Fitting a nanobody to a helical face of a sulfurtransferase

This site posed a problem of mixed chemistry: leucines and aromatic rings lay among acidic and basic side chains, so a binder had to cover greasy surface without stranding a charge. The target was a sulfurtransferase from Methylomonas sp. LL1, and the binder a 125-residue nanobody.

Target sequence: MLMVDGVVLETSADGFLRDARQWDQKVAEELARSCGIELCPAHWEILLFIRDYYFQFQHLPNARMFASAIRKKLGEDKAGSRYLQKLFPDGPLKYACKLAGLPKPPTCL

Starting nanobody: QVQLVESGGGLVQAGGSLRLACIASGRTSSINGYAWFRQAPGKEREFVAAIYSSVDLTYYGESVKGRFTISRDNAKNTVYLQMNRLKPEDTAVYFCAARLSSTGPIIDPESYDFWGQGTQVTVSS

This is the structural model for those sequences.
Amino acid sequence: MLMVDGVVLETSADGFLRDARQWDQKVAEELARSCGIELCPAHWEILLFIRDYYFQFQHLPNARMFASAIRKKLGEDKAGSRYLQKLFPDGPLKYACKLAGLPKPPTCL
Amino acid sequence: QVQLVESGGGLVQAGGSLRLACIASGRTSSINGYAWFRQAPGKEREFVAAIYSSVDLTYYGESVKGRFTISRDNAKNTVYLQMNRLKPEDTAVYFCAARLSSTGPIIDPESYDFWGQGTQVTVSS
């Protein structure tokens, strides 16, 4: 469970928001705090992008598609694994989805 | 409650440029993002461009990509659409729209909560 402004939001055991439609800026900041991440504009750009992807295509990308989609939309400098791991340590796609209030992506193998 | 008012439409020769503006008023701090849509007579409303209020993430319809640029000035609560190399096919009523959340497709008119009354753009050959 996640509490935001006195409202309890349902999360999975590993902290993924159950209903993506309940997500907003304060929910994102609380999810990030639970992971030790302080959101900056670079994070927000990726979080909003991955949410747009999810609602556009009605599924999540895999890790390769995630990097490719970022490269196409946001540029080569933001698609590199070093850049993304700096923003989202220990699995950029997983943590981007978590902080964006989206379902847990399939793990790579 | 948010109100949107468009301006800058008019008649222009093919190859010309126009800049549309959309001034937002009311509870503008709650706006997640803005978009421009257009509608030609007898056609469905077509997505033109979108921008978030908080970051410079932008989207463009395929027919306008490279020719149109969306931008914003948050201090003035204004969103702009710079339209270059205009074609007769760009003739339409252009609508400004705003949404409160990112819970639907950015290109879908149903994702938007507030709409302006539109401004006519006419491109002559």

Every structure and binding verdict here came from prediction, not measurement. Numbering runs sequentially along each chain, not by an antibody scheme.

At the outset, the nanobody's CDR2 loop lay across target W44, E45, L48, F49, D52 and K73. CDR3 reached target R21, R51 and F55, and its R99 formed a salt bridge with target D52. Each candidate carried swaps in the template, the best nanobody so far.

1. The first candidate combined Y59E and T103W. Binder Y59 had hydrogen-bonded to target D52 and leaned on K73, while binder T103 rested on target R21. These swaps yielded a far looser predicted binder, with no reliable pose. An acid beside target D52 may have been repelled, though the bulky tryptophan could also have been responsible.

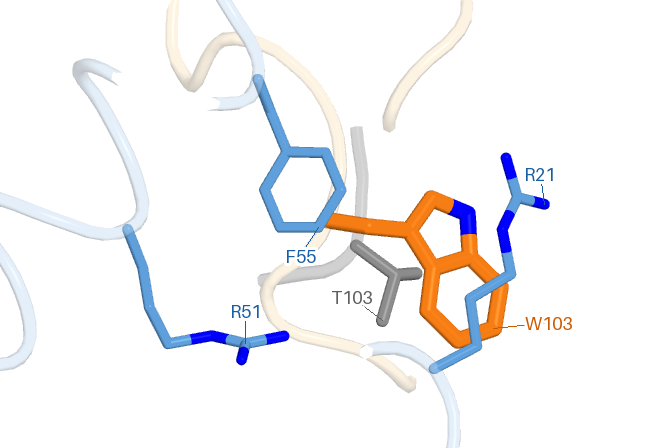
T103W beside target R21, R51 and F55, with the old side chain gray, the new one orange and target residues blue. Each close-up shows one of several predicted models, with close polar atoms joined by dashes; the discussion ignores those that don't recur across predictions.

2. Next came Y52F, L57F, S102R and T103I. The old CDR2 pair had covered target L48, F49, D52 and K73, and the CDR3 pair had met target R51 and R21. Predicted affinity after these swaps was sharply reduced. No pose was trustworthy enough to show why.

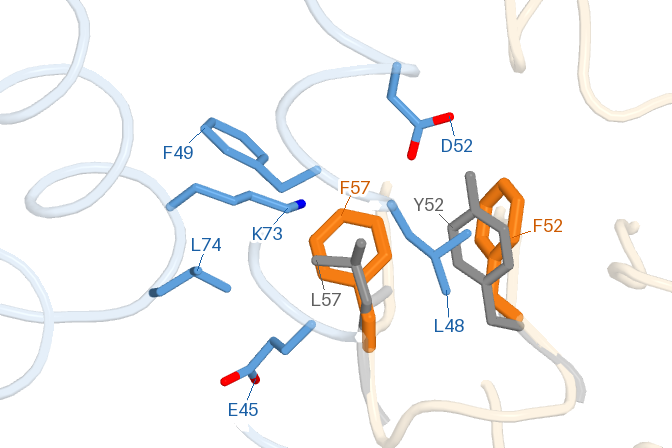
L57F and Y52F, overlaid on the template's pose, near target L48, F49, D52 and K73.

3. L100R and P105A changed CDR3, where L100 had no lasting contact and P105 lay against target F55. The pair was expected to improve binding, and became the template. R100 also lacked a steady partner, but A105 met target Q56, T103 gained target F55, and the backbone of binder I106 bonded to target D52. Binder Y52 and Y59 lost their hydrogen bonds to that aspartate. Removing proline perhaps let the loop resettle, but neither swap was tested alone.

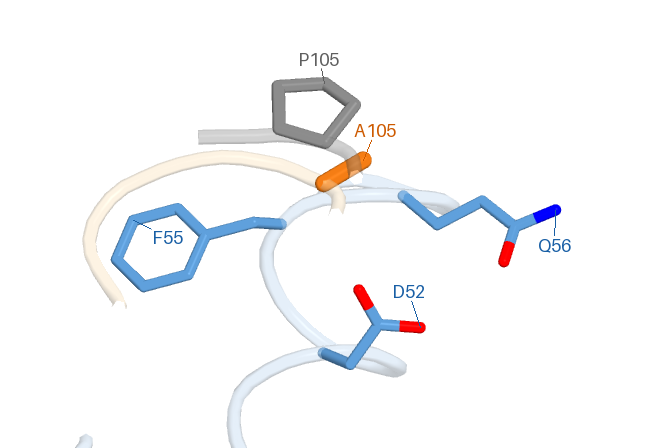
P105A beside target D52, F55 and Q56.

4. L57Y, Y59R, T103N and I106D replaced residues touching target L48, F49, D52 and K73 from CDR2, and target R21, D52 and F55 from CDR3. On this prediction, they would make binding much weaker. R59 gained a salt bridge to target D52, and N103 bonded to target R21 and R51. However, R59 sat near target K73 and D106 near target D52, and these like charges plausibly outweighed the gains.

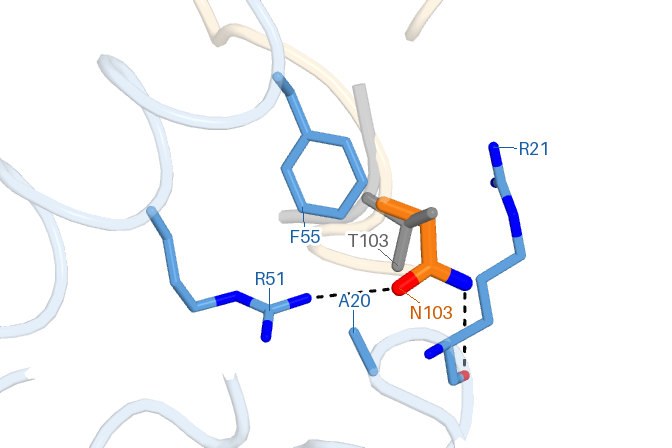
T103N beside target R21, R51 and F55.

5. This candidate carried L57P, S102E, T103I and G104D. L57 had rested on target L48, F49 and K73, while the CDR3 trio met target R21, R51 and F55 and grazed D52. The swaps were expected to weaken the complex greatly. No dependable pose emerged; proline strain or extra acids near target D52 were possible causes.

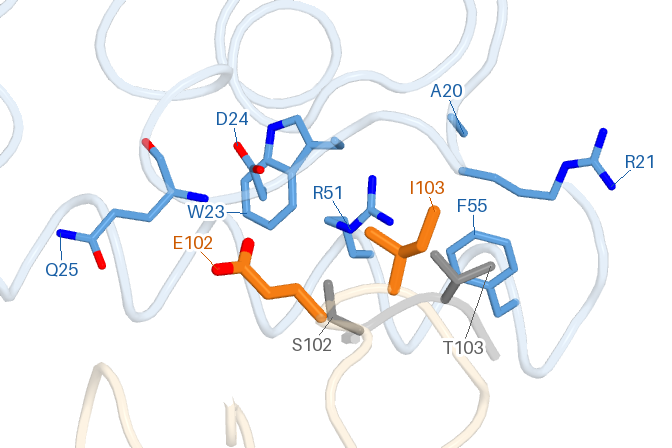
T103I and S102E, overlaid on the template's pose, near target R21, D24, R51 and F55.

6. Y52P and S102W replaced a ring lying on target L48 and a serine bonded to target R51. The computed verdict was a badly impaired binder. W102 reached target W23, D24 and L48, but P52 only brushed target L48, and binder L57 and T58 let go of target K73. Trading the ring for proline may have unseated CDR2.

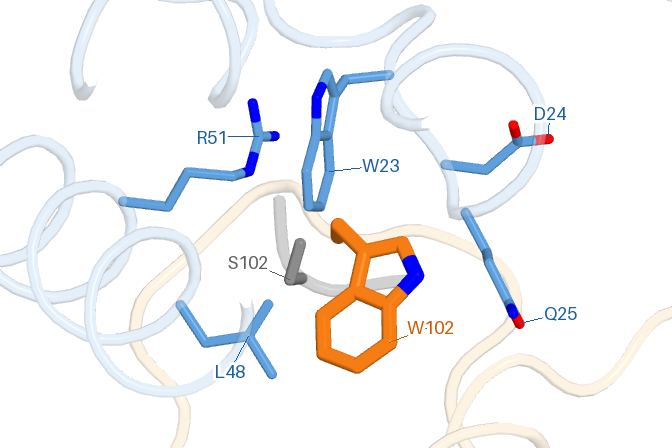
S102W beside target W23, D24, L48 and R51.

7. Y52L, S54R, T103S and I107T came together. Y52 had touched target L48, and T103 target R21 and F55; S54 and I107 only grazed target L48 and Q56, respectively. Applied to the template, they yielded a much looser modelled binder. R54 reached target Q25 and W44, and S103 bonded to target R51, but S102 lost its own bond there and L57 left target L48. No single culprit stood out.

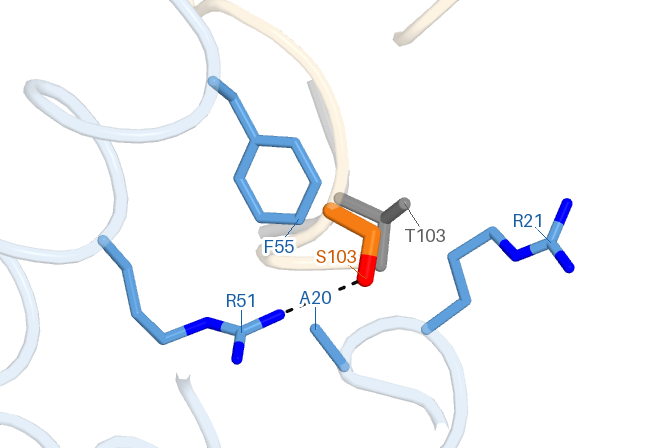
T103S beside target R21, R51 and F55.

8. S102G alone removed a side chain at a position hydrogen-bonded to target R51. Computed affinity afterward was greatly reduced. Glycine still bonded to that arginine through its backbone, so the contacts explained little. The loop may have become too flexible.

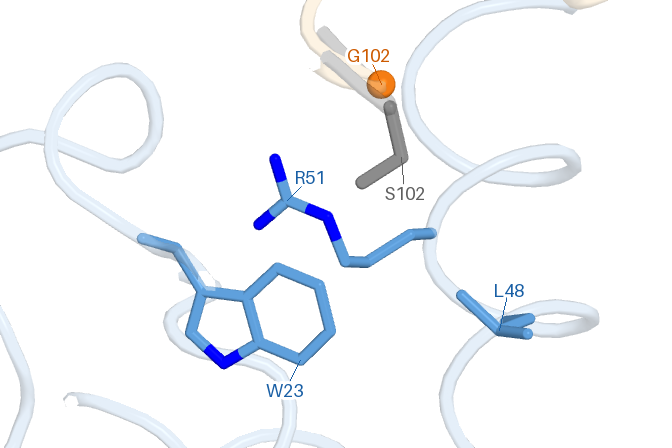
S102G beside target W23, L48 and R51.

9. S102E and A105Y enlarged the residues touching target R51 and Q56. They were expected to weaken binding severely, and gave no credible pose. Glutamate might seem a natural partner for arginine, but either larger side chain could have crowded the loop.

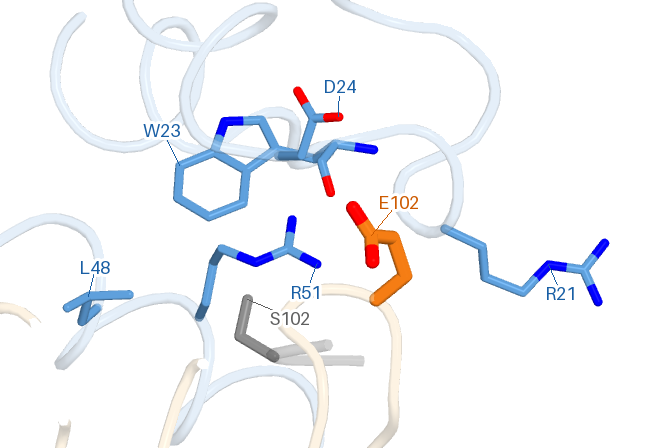
S102E, overlaid on the template's pose, near target W23, D24 and R51.

10. N32D, L57I, T58I and G104L spanned all three loops. N32 and G104 had only skimmed the target, L57 lay on target L48, F49 and K73, and the T58 backbone bonded to that lysine. On this prediction, the swaps would make binding far weaker. Without a settled pose, the cause stayed open.

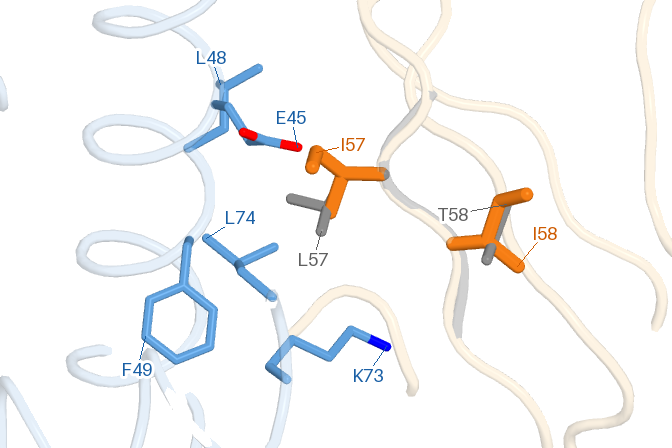
L57I and T58I, overlaid on the template's pose, near target L48, F49 and K73.

11. V55G and S102A trimmed a valine lightly touching target P41, W44, E45 and L48, and the serine bonded to target R51. The pair was expected to weaken the complex markedly, and could not be placed with confidence. Glycine may have slackened CDR2, though this candidate could not separate the two swaps.

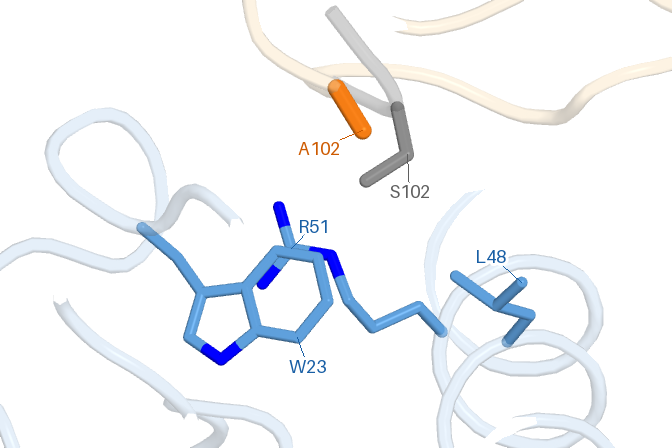
S102A beside target W23, L48 and R51.

12. S102R and T103H altered neighbors facing target R51, R21 and F55. The predicted verdict was a heavily impaired binder. R102 met target W23 and H103 kept the old partners, but the pose shifted and binder L57 lost target F49 and K73. Extra bulk in CDR3 may have levered CDR2 away.

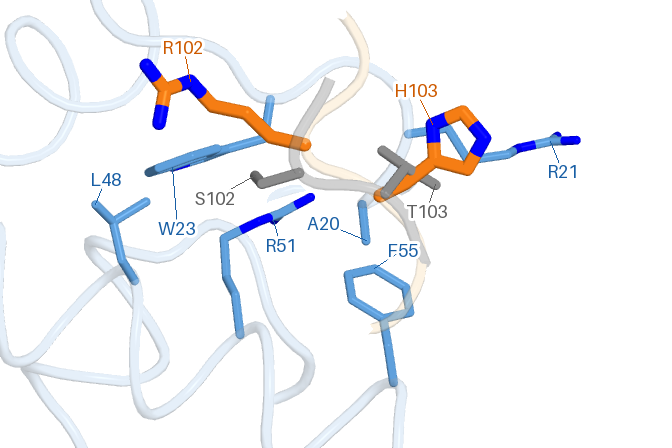
S102R and T103H beside target R21, W23, R51 and F55.

13. Y52F and Y59F, joined by G104N and I107V, took the hydroxyls from rings lying on target L48, D52 and K73. G104 and I107 had made only glancing contacts. Together the swaps yielded a far looser predicted binder, with no convincing pose. Both hydroxyls had bonded to target D52 in the starting design, so losing that option perhaps mattered.

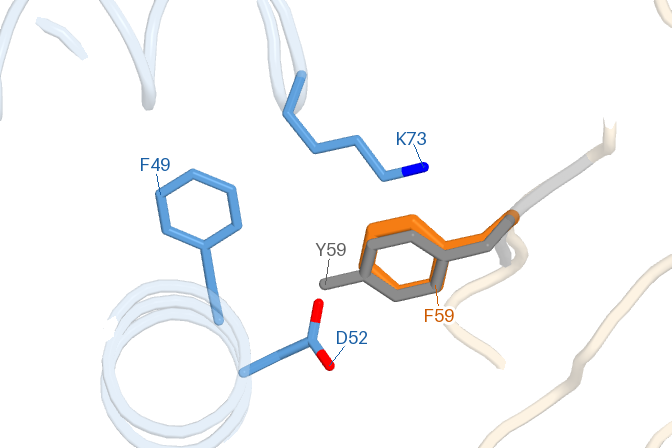
Y59F, overlaid on the template's pose, near target F49, D52 and K73.

14. Y52F and G104N returned with S54Y and I107G. Y52 had pressed on target L48, while the other three hardly reached the target. Predicted affinity after these swaps was reduced. F52 kept target L48 and Y54 covered target W44 and L48, while L57 lost target K73. Any benefit from the new packing was apparently outweighed, for reasons the contacts left unclear.

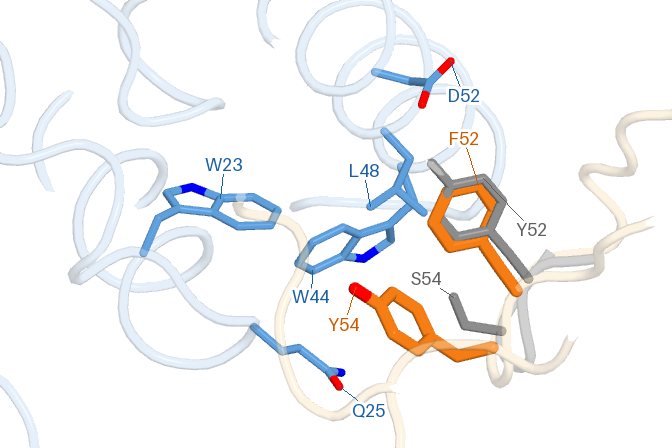
S54Y and Y52F beside target W44, L48 and D52.

15. S54I alone replaced the serine that grazed target L48. It was expected to improve binding, and was carried forward. I54 settled against target Q25 and W44, and binder V55 gained target P41, although L57 lost target K73. A branched hydrocarbon probably covered the tryptophan better than a small polar group could.

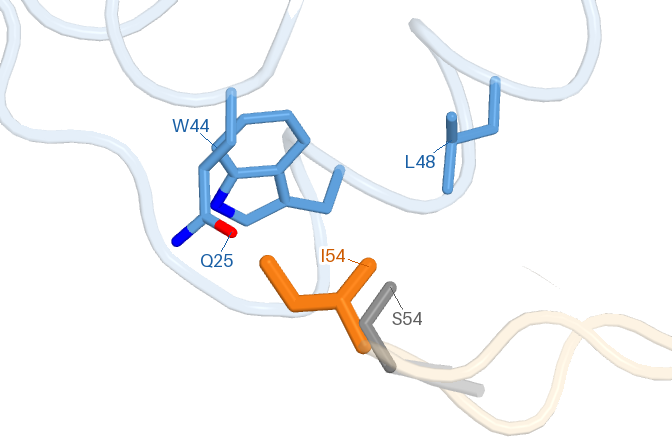
S54I beside target Q25, W44 and L48.

16. I31V, N32A, S53A and S102A changed three residues without steady contacts and the serine bonded to target R51. On this prediction, they would make binding stronger, and all were kept. A102 retained the backbone bond and nestled against that arginine. Y52 regained its bond to target D52, and L57 its contact with target K73, while contacts with target Q25 and Q56 and the binder's I106 backbone bond lapsed. The serine hydroxyl seemed dispensable here, but no swap could claim the gain alone.

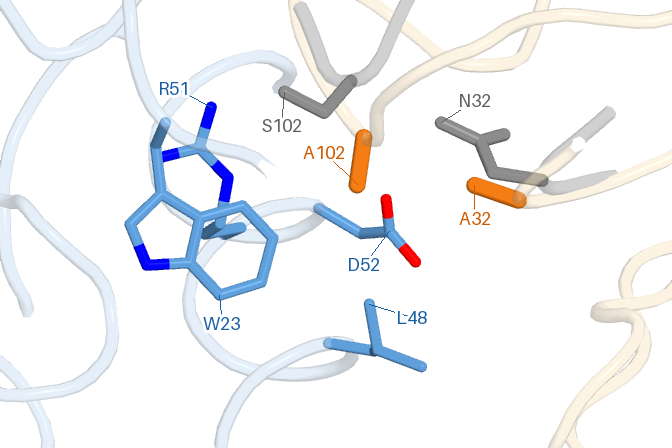
S102A and N32A with target W23, L48, R51 and D52.

That candidate was the best overall, carrying I31V, N32A, S53A, S54I, L100R, S102A and P105A. It had a confidently modelled interface and was predicted to bind far better than the start.

Final nanobody: QVQLVESGGGLVQAGGSLRLACIASGRTSSVAGYAWFRQAPGKEREFVAAIYAIVDLTYYGESVKGRFTISRDNAKNTVYLQMNRLKPEDTAVYFCAARRSATGAIIDPESYDFWGQGTQVTVSS

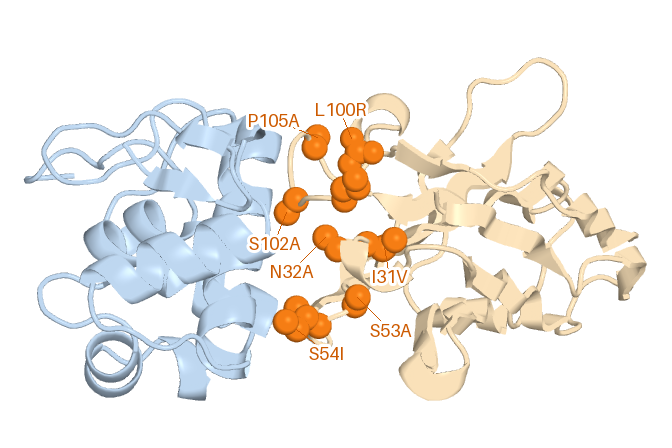
The whole final complex, target pale blue and binder pale orange, with side chains that differ from the start as orange spheres.

What, then, did this target want? The predictions favored hydrophobic side chains in CDR2: I54 on target W44, V55 on target P41 and E45, and L57 on target L48, F49 and K73, with the T58 backbone bonding to that lysine. Of the gains, only S54I was isolated. Around target D52, they favored hydrogen bonds from binder Y52 and Y59 and a salt bridge from R99.

In CDR3 they favored small residues: S101 against target W23 and D24, A102 holding target R51 through its backbone, and T103 bonding to that arginine while touching target R21 and F55. They disfavored glycine at binder position 102. Candidates with bulky or charged residues there, proline or glycine at the CDR2 contacts, or new acids near target D52 also fared poorly, though always with several swaps sharing the blame.